# Designing a nanobody against an archaeal DUF4258 protein

How does a binder grip a surface that mixes oily and charged side chains? On this archaeal DUF4258 domain-containing protein, leucines, isoleucines and aromatic rings lie among lysines and an arginine. Nonpolar groups benefit from being covered, whereas charges need water or a polar partner.

Target: MIINEVSIRNPIKKKLRFKHGINEEEINEVLLNNKPIFKKSRGLYLSIGFKQKYLTIIFSYDKINKMANIITAYPSSKWQINLYKEMKK

Starting nanobody: QVQLVESGGGLVQPGGSLRLSCVASGFTSILVPMNWFRQAPGKEREFVAGVLVFFNQIYYADSVKGRFTVSRDDAKNTVYLQMNSLKPEDTGVYYCKRIDILSDESLWGQGTQVTVSS

Backbone model:
């Protein structure tokens, strides 16, 4: 999967920043630069990646613009981090 | 606005089986994981299993792998924990936990007691 751009609507951006301490830059870094894992189900993608902390990011994907439209993100649970590490070995 | 209710606990002999249920009422997000935890007397809550239904992610603590199985019934908004080959070490109060999508706070059920004893 190639992602050239990340899009986050303002209400989601505010929620992620305020509730989880996650800014747009962290999401961009994980999806664009830090080689996260990806899982697809029913038209959505889940990614787990690291930038200062492990993030679980859920998005829809626009194939034409190669754009990830962020639906939600949160700090990964310990078991999700373990899944990520198992897949990276 | 979301309530979690565990049920299915009880007294069982070693080697026996129980099936726990976690029923969620109210609006829940299928994009947020649910976890099973347990707490033995005098100990901290211990992770048992995690599930993210939408992406079919399931993860078990090493101490329960091969003995415990998570499943779901989406029509009933229920997640199950099938516990087989139970040991005295599995004794404790079992809780389900998830994040409330509106408040982003952790939601815990009231717990259900599981006792494995001769």
């Amino acid at each position: 999967m190639i992602i050239n751009e990340v899009s986050i609507r303002n209400p989601i951006k505010k929620k992620l920043r305020f509730k989880h301490g996650i800014n747009e830059e962290e999401i961009n870094e994980v999806l664009l630069n830090n080689k996260p894992i990806f899982k697809k189900s029913r038209g959505l993608y889940l990614s787990i990646g690291f930038k200062q902390k492990y993030l679980t990011i859920i998005f829809s994907y626009d194939k034409i613009n190669k754009m990830a439209n962020i639906i939600t993100a949160y700090p990964s649970s310990k078991w999700q981090i373990n899944l990520y590490k198992e897949m990276k070995k | 606005q979301v309530q979690l209710v565990e049920s299915g606990g009880g007294l069982v002999q070693p080697g026996g089986s129980l099936r726990l249920s976690c029923v969620a009422s109210g609006f829940t997000s299928i994009l947020v994981p649910m976890n099973w935890f347990r707490q033995a007397p005098g100990k901290e809550r211990e992770f048992v299993a995690g599930v993210l239904v939408f992406f079919n992610q399931i993860y078990y603590a090493d101490s329960v792998k091969g003995r415990f199985t998570v499943s779901r019934d989406d029509a009933k908004n229920t997640v199950y924990l099938q516990m087989n080959s139970l040991k005295p070490e599995d004794t404790g109060v079992y809780y389900c936990k998830r994040i409330d999508i509106l408040s982003d706070e952790s939601l815990w059920g009231q717990g259900t007691q599981v006792t494995v004893s001769s």

Numbering runs sequentially along each chain, without an antibody scheme. All structures and effects here are computed predictions, judged at the interface, and none is measured. Each round alters the incumbent, the best design so far. Changes are always in the binder, whose binding loops are CDR1, CDR2 and CDR3.

## Around the target's tryptophan

Problem: In round 1, what does Q57L do by making a polar CDR2 side chain nonpolar?

Solution: It brings a predicted gain and joins the incumbent. Glutamine lies against target K39 and W79, while leucine meets K39, L46 and L83. Binder Y59 also reaches target E86. A hydrocarbon probably suits the two target leucines better than an amide does.

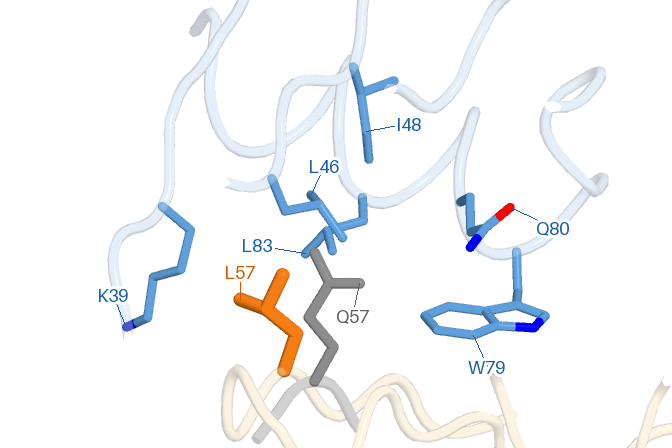
Q57L near target K39, L46, W79 and L83, with the old side chain gray, the new one orange and target residues blue. These views use one predicted model apiece and draw its polar contacts as dashes; the discussion ignores those that don't recur across predictions.

Problem: How does N35E, which adds a charge to CDR1, fare in round 2?

Solution: The prediction is essentially unchanged, so N35 stays. Both residues hydrogen-bond to target W79, and glutamate's extra packing against the ring brings no evident benefit.

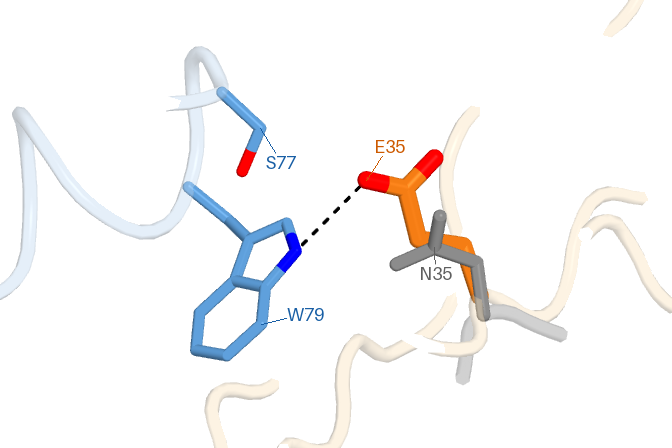
N35E beside target S77 and W79.

## The strands and the lysine-bearing helix

Problem: Round 3 pairs F54I in CDR2 with D104E in CDR3. What follows?

Solution: The predicted effect is negative. Binder F54 rests on target S41, R42 and L44, with backbone hydrogen bonds to the first two. Isoleucine keeps only the S41 bond and R42 packing. Binder D104 grazes target K19 and H20, whereas glutamate packs on both and forms a salt bridge with K15. The thinner contact at 54 may outweigh that bridge.

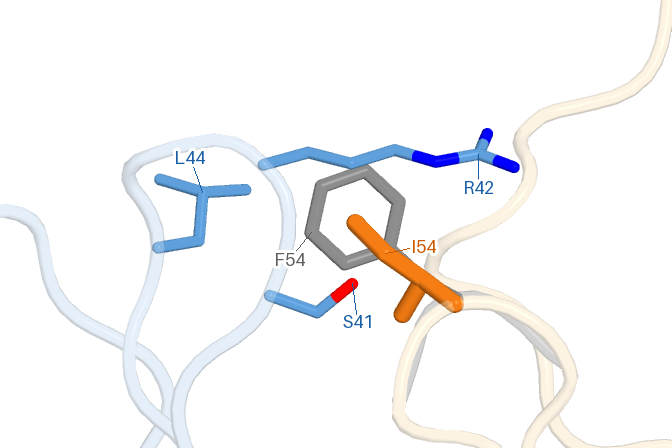
F54I beside target S41, R42 and L44.

Problem: What if round 4 uses F54L and D104G at the same positions?

Solution: A predicted loss results. Leucine sheds the same contacts as isoleucine, and glycine has no lasting hold on the target, although the backbone of binder L102 now bonds to target K19. Either change could be responsible.

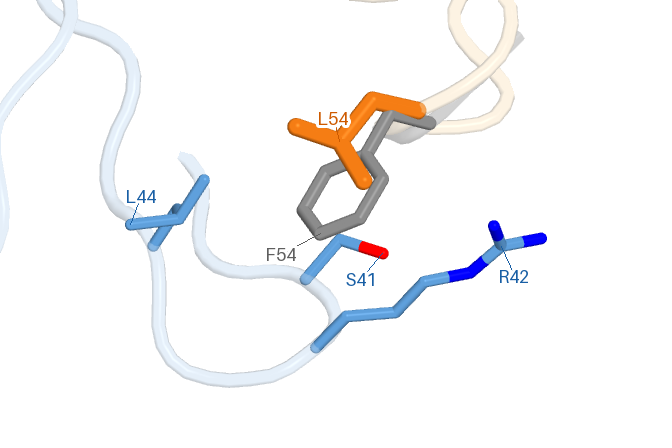
F54L beside target S41, R42 and L44.

Problem: Round 5 combines P33G in CDR1 with L102I in CDR3. What comes of removing proline's ring and moving leucine's branch?

Solution: The predicted gain is large, and both changes are kept. Glycine gives up proline's contact with target Y74. Unlike the detached L102, I102 packs on target T72 and makes a backbone hydrogen bond to K15. Binder I101 reaches target I58, S103 bonds to K19 through its backbone, and L57 meets W79. Meanwhile, binder N35 and F47 leave W79, and L52 leaves L46. The loops may settle with CDR3 better seated, but neither change can claim the credit alone.

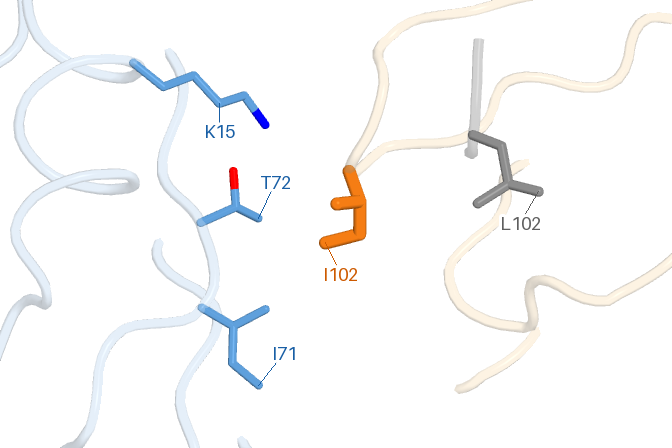
L102I near target K15, I71 and T72, with the old binder laid onto the new pose.

Problem: Can a polar ring serve in CDR2, as F54H asks in round 6?

Solution: The predicted effect is neutral, and F54 remains. Histidine preserves phenylalanine's contacts and adds hydrogen bonds to target R42 and the S41 backbone. These may merely replace bonds to water.

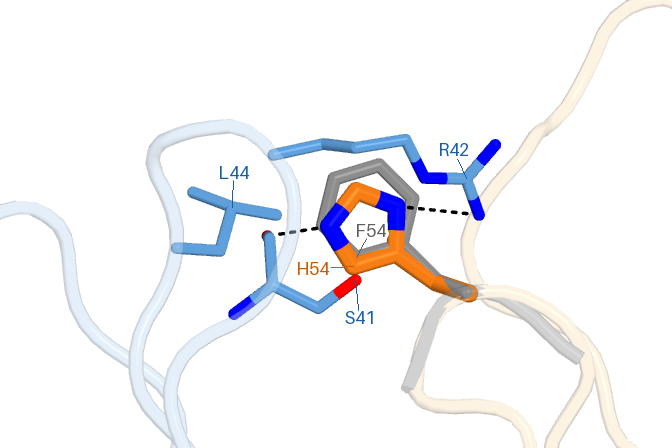
F54H beside target S41, R42 and L44.

## The flanks of the site

Problem: In round 7, L57Y enlarges a CDR2 residue while I102L restores the original in CDR3. How does the pair do?

Solution: It produces a large predicted loss. Tyrosine trades leucine's packing on target K39, L46 and W79 for L83 and a bond to the W79 backbone. Binder F55 also loses target K39 and K40. Since L102 keeps isoleucine's contacts, tyrosine's bulk is the likelier cause.

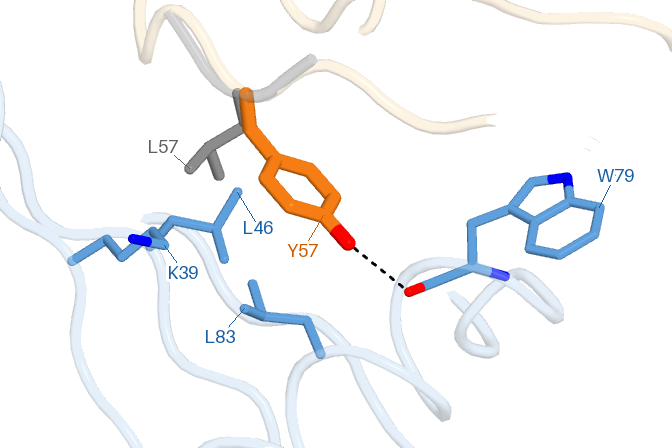
L57Y among target K39, L46, W79 and L83.

Problem: What happens in round 8 when S103V and D104G remove neighboring polar groups from CDR3?

Solution: The predicted effect is strongly negative. Valine retains serine's backbone bond to target K19, but glycine forfeits the salt bridge D104 now makes with that lysine. Binder I102 also leaves target T72. Losing the charge pair plausibly contributes.

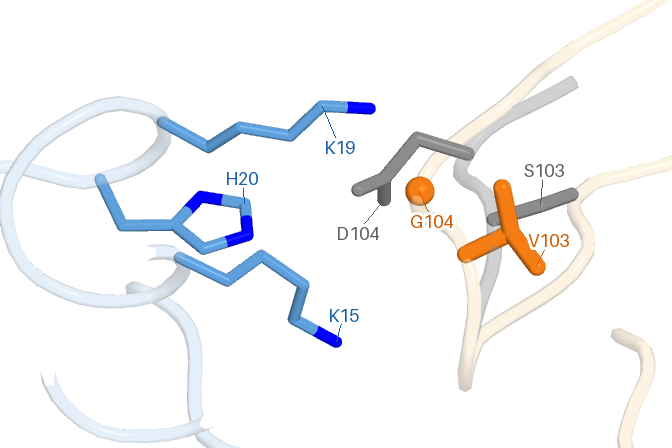
S103V and D104G near target K15, K19 and H20.

Problem: Round 9 removes a ring from CDR2 with Y59I and adds one to CDR3 with S103Y. Is that a fair trade?

Solution: The predicted loss is large. I59 still touches target W79, but Y103 lacks serine's bond to K19. Binder D104 moves from target K19 to K15 and H20, and I102 loses T72. Disturbed CDR3 packing and the smaller residue at 59 could both matter.

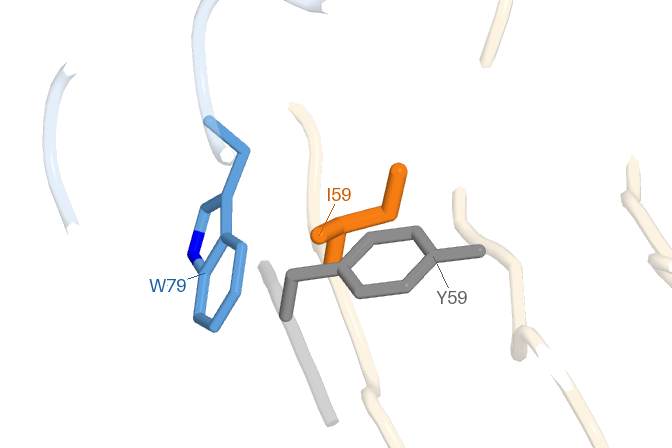
Y59I beside target W79.

Problem: What about Y59K with the more conservative S103T in round 10?

Solution: Here too the predicted effect is strongly negative. Lysine, like tyrosine, touches target W79, and threonine keeps the backbone bond to K19, but binder L52 loses W79. A flexible, charged chain may cover tryptophan less well than a ring does.

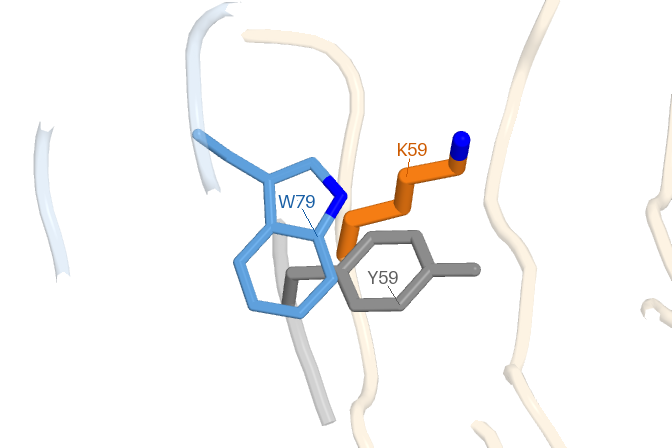
Y59K beside target W79.

## The strand face and neighboring loops

Problem: How do F54Y and F55R, both adding polarity to CDR2, play out in round 11?

Solution: They give a large predicted loss, and the binder cannot be placed reliably. In the incumbent, F55 spans target K39, K40, S41, L44, Y45, L46 and I58. Arginine would bring positive charge to an oily patch edged by lysines. Since position 54 tolerates a polar ring in histidine, F55R is the stronger suspect.

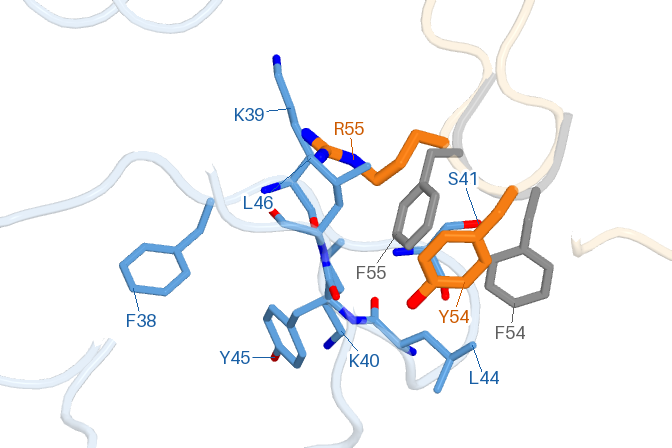
F55R and F54Y near target K39, L44, Y45 and L46, with the variant laid onto the earlier design's pose.

Problem: Round 12 lengthens side chains with L52M in CDR2 and D104E in CDR3. What is the effect?

Solution: The predicted effect is positive, and both changes enter the incumbent. Leucine touches only target W79, while methionine also reaches L46. Glutamate keeps the K19 salt bridge and adds a hydrogen bond to H20, though binder I101 loses target I58. Extra reach may help at either position. D104E also appears in round 3's loss, so its partner change or surroundings seem to matter.

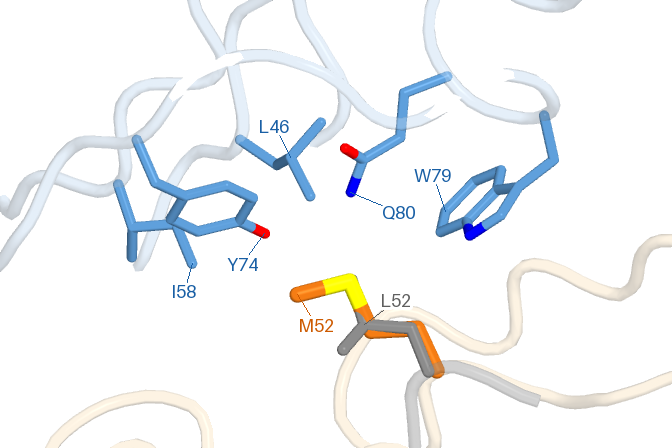
L52M among target L46, I58, Y74 and W79.

Problem: In round 13, how does CDR1 respond to G33D?

Solution: A large predicted loss follows. Neither residue touches the target steadily, yet the pose shifts. Binder F54 loses its backbone bonds to target S41 and R42, and M52 leaves L46, while I30 and L31 meet R42. The change seems to act indirectly, perhaps through crowding or loop shape.

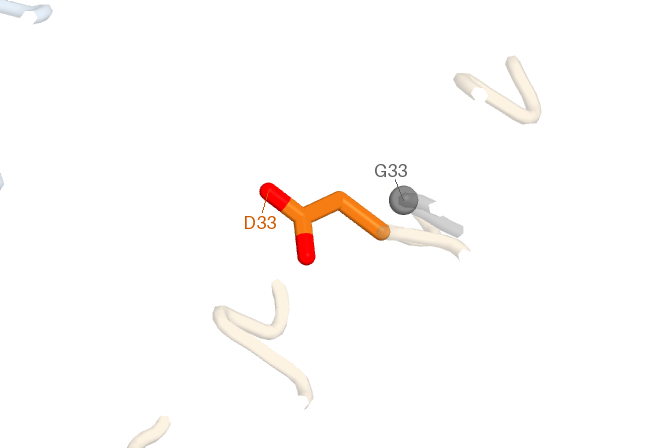
G33D, with no target residue close enough to be drawn.

Problem: What do L31I in CDR1 and E104D in CDR3 do in round 14?

Solution: Together they cause a predicted loss. Leucine packs on target L44, whereas isoleucine only brushes L44 and I58. Aspartate keeps the H20 bond but loses the K19 salt bridge, and binder F55 leaves target K40. New contacts from binder F47 and Y59 to the W79 helix apparently do not compensate.

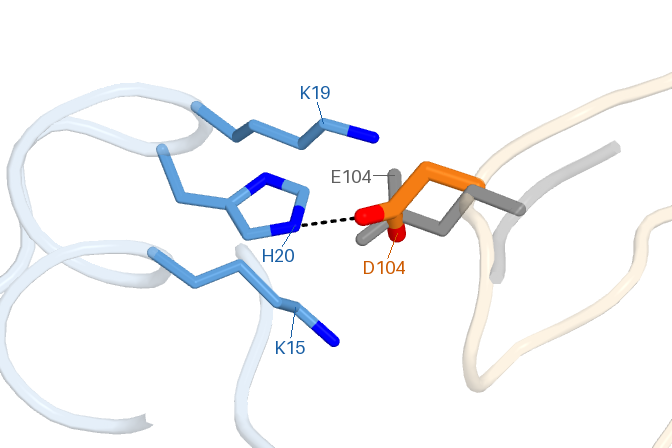
E104D near target K15, K19 and H20.

## Side-chain shape along CDR2

Problem: Round 15 sets G33D in CDR1 beside L57I in CDR2. How does this combination compare?

Solution: The predicted effect is negative. D33 again finds no partner, and I57 keeps only target L83 from leucine's K39, L46, W79 and L83. Backbone bonds from binder F54 to target R42 and from I102 to K15 disappear. Given round 13, aspartate is the likelier cause, although the contacts do not explain why this loss is smaller.

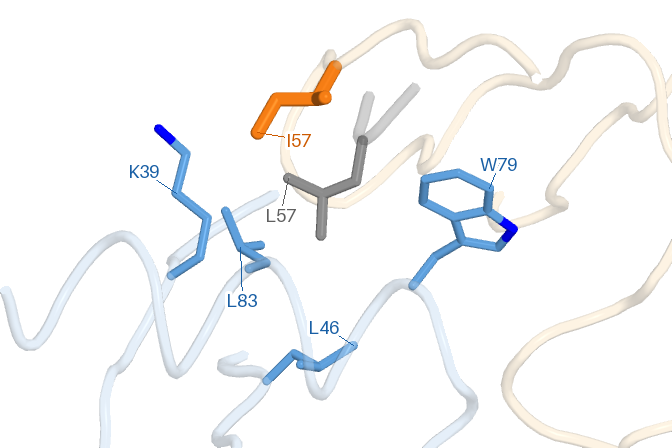
L57I among target K39, L46, W79 and L83.

Problem: What if L57I accompanies F54L instead, in round 16?

Solution: The prediction holds about level, and the incumbent stays. L54 keeps phenylalanine's packing but lacks its backbone bond to target R42. I57 touches W79 and L83, losing K39 and L46. Binder I101 and I102 reach target I58 as F55 leaves it, which may balance the exchange.

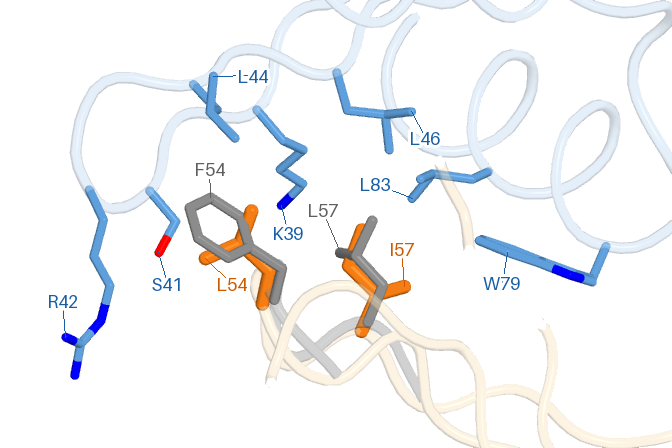
F54L and L57I near target S41, R42, L44, W79 and L83.

Problem: What does F54L do alone in round 17?

Solution: There is no clear predicted change, so F54 is retained. Leucine covers target S41, R42 and L44, again without the R42 bond. Binder F55, L57 and I102 lose target I58, L46 and T72, respectively, at no apparent cost. A ring is thus dispensable here, which casts suspicion on D104G in round 4, albeit in an earlier design.

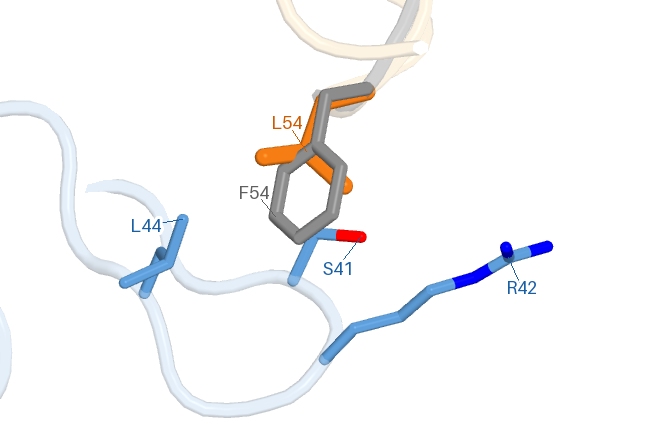
F54L alone, beside target S41, R42 and L44.

Problem: In round 18, F54L is joined by S103T in CDR3. What results?

Solution: The predicted effect is neutral, and neither change is kept. Leucine behaves as in round 17. Threonine makes a backbone bond to target K19, which serine by now only grazes, and binder I101 gains contacts with I58 and Y74. This tolerance suggests that Y59K drives the loss in round 10.

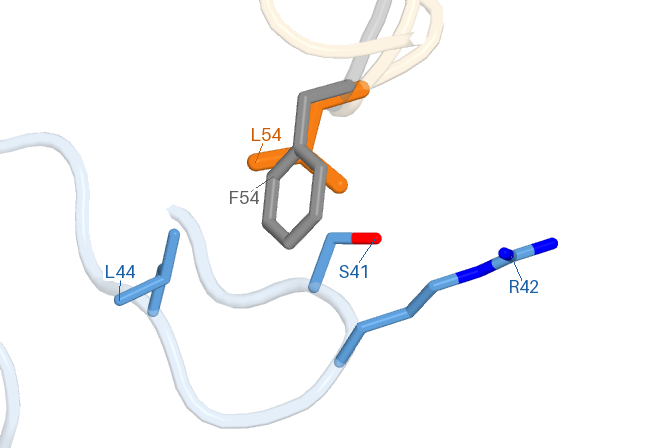
F54L near target S41, R42 and L44.

## What this target wants

The best design is the incumbent from round 12, carrying P33G, L52M, Q57L, L102I and D104E. It shows a large predicted gain over the start, and its interface is modelled with confidence.

Final nanobody: QVQLVESGGGLVQPGGSLRLSCVASGFTSILVGMNWFRQAPGKEREFVAGVMVFFNLIYYADSVKGRFTVSRDDAKNTVYLQMNSLKPEDTGVYYCKRIDIISEESLWGQGTQVTVSS

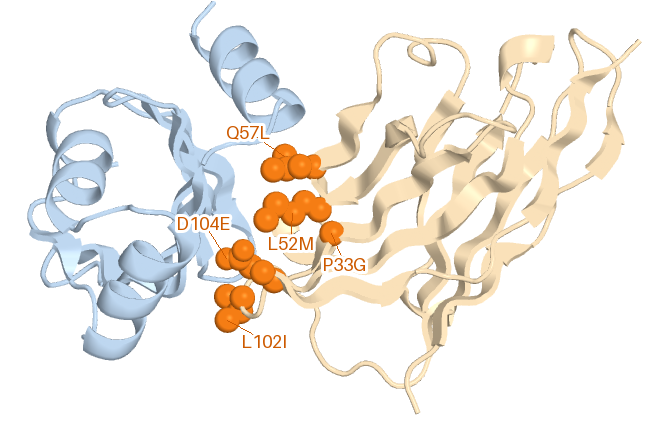
The whole final complex, with the target pale blue, the binder pale orange and side chains that differ from the start as orange spheres.

The predictions favor a largely nonpolar CDR2. Binder F55 spreads across the target's strands, M52 and L57 link L46 to W79, and Y59 rests on that tryptophan. Position 57 suits a medium-sized aliphatic residue. Position 54 accepts phenylalanine, histidine or leucine, each covering target S41, R42 and L44 and bonding to S41 through its backbone.

In CDR1, the predictions favor leucine at 31 against target L44 and glycine at 33. In CDR3, they favor isoleucine at 102 by target K15 and T72, serine or threonine at 103, and an acid at 104, with glutamate reaching both K19 and H20.

The clearest thing to avoid is aspartate at 33. Evidence from paired changes also argues against positive charge at 55 or 59, tyrosine at 57 or 103, and glycine at 104. Extra hydrogen bonds alone bring no assured predicted gain, so each change needs judging by how the whole interface settles around it.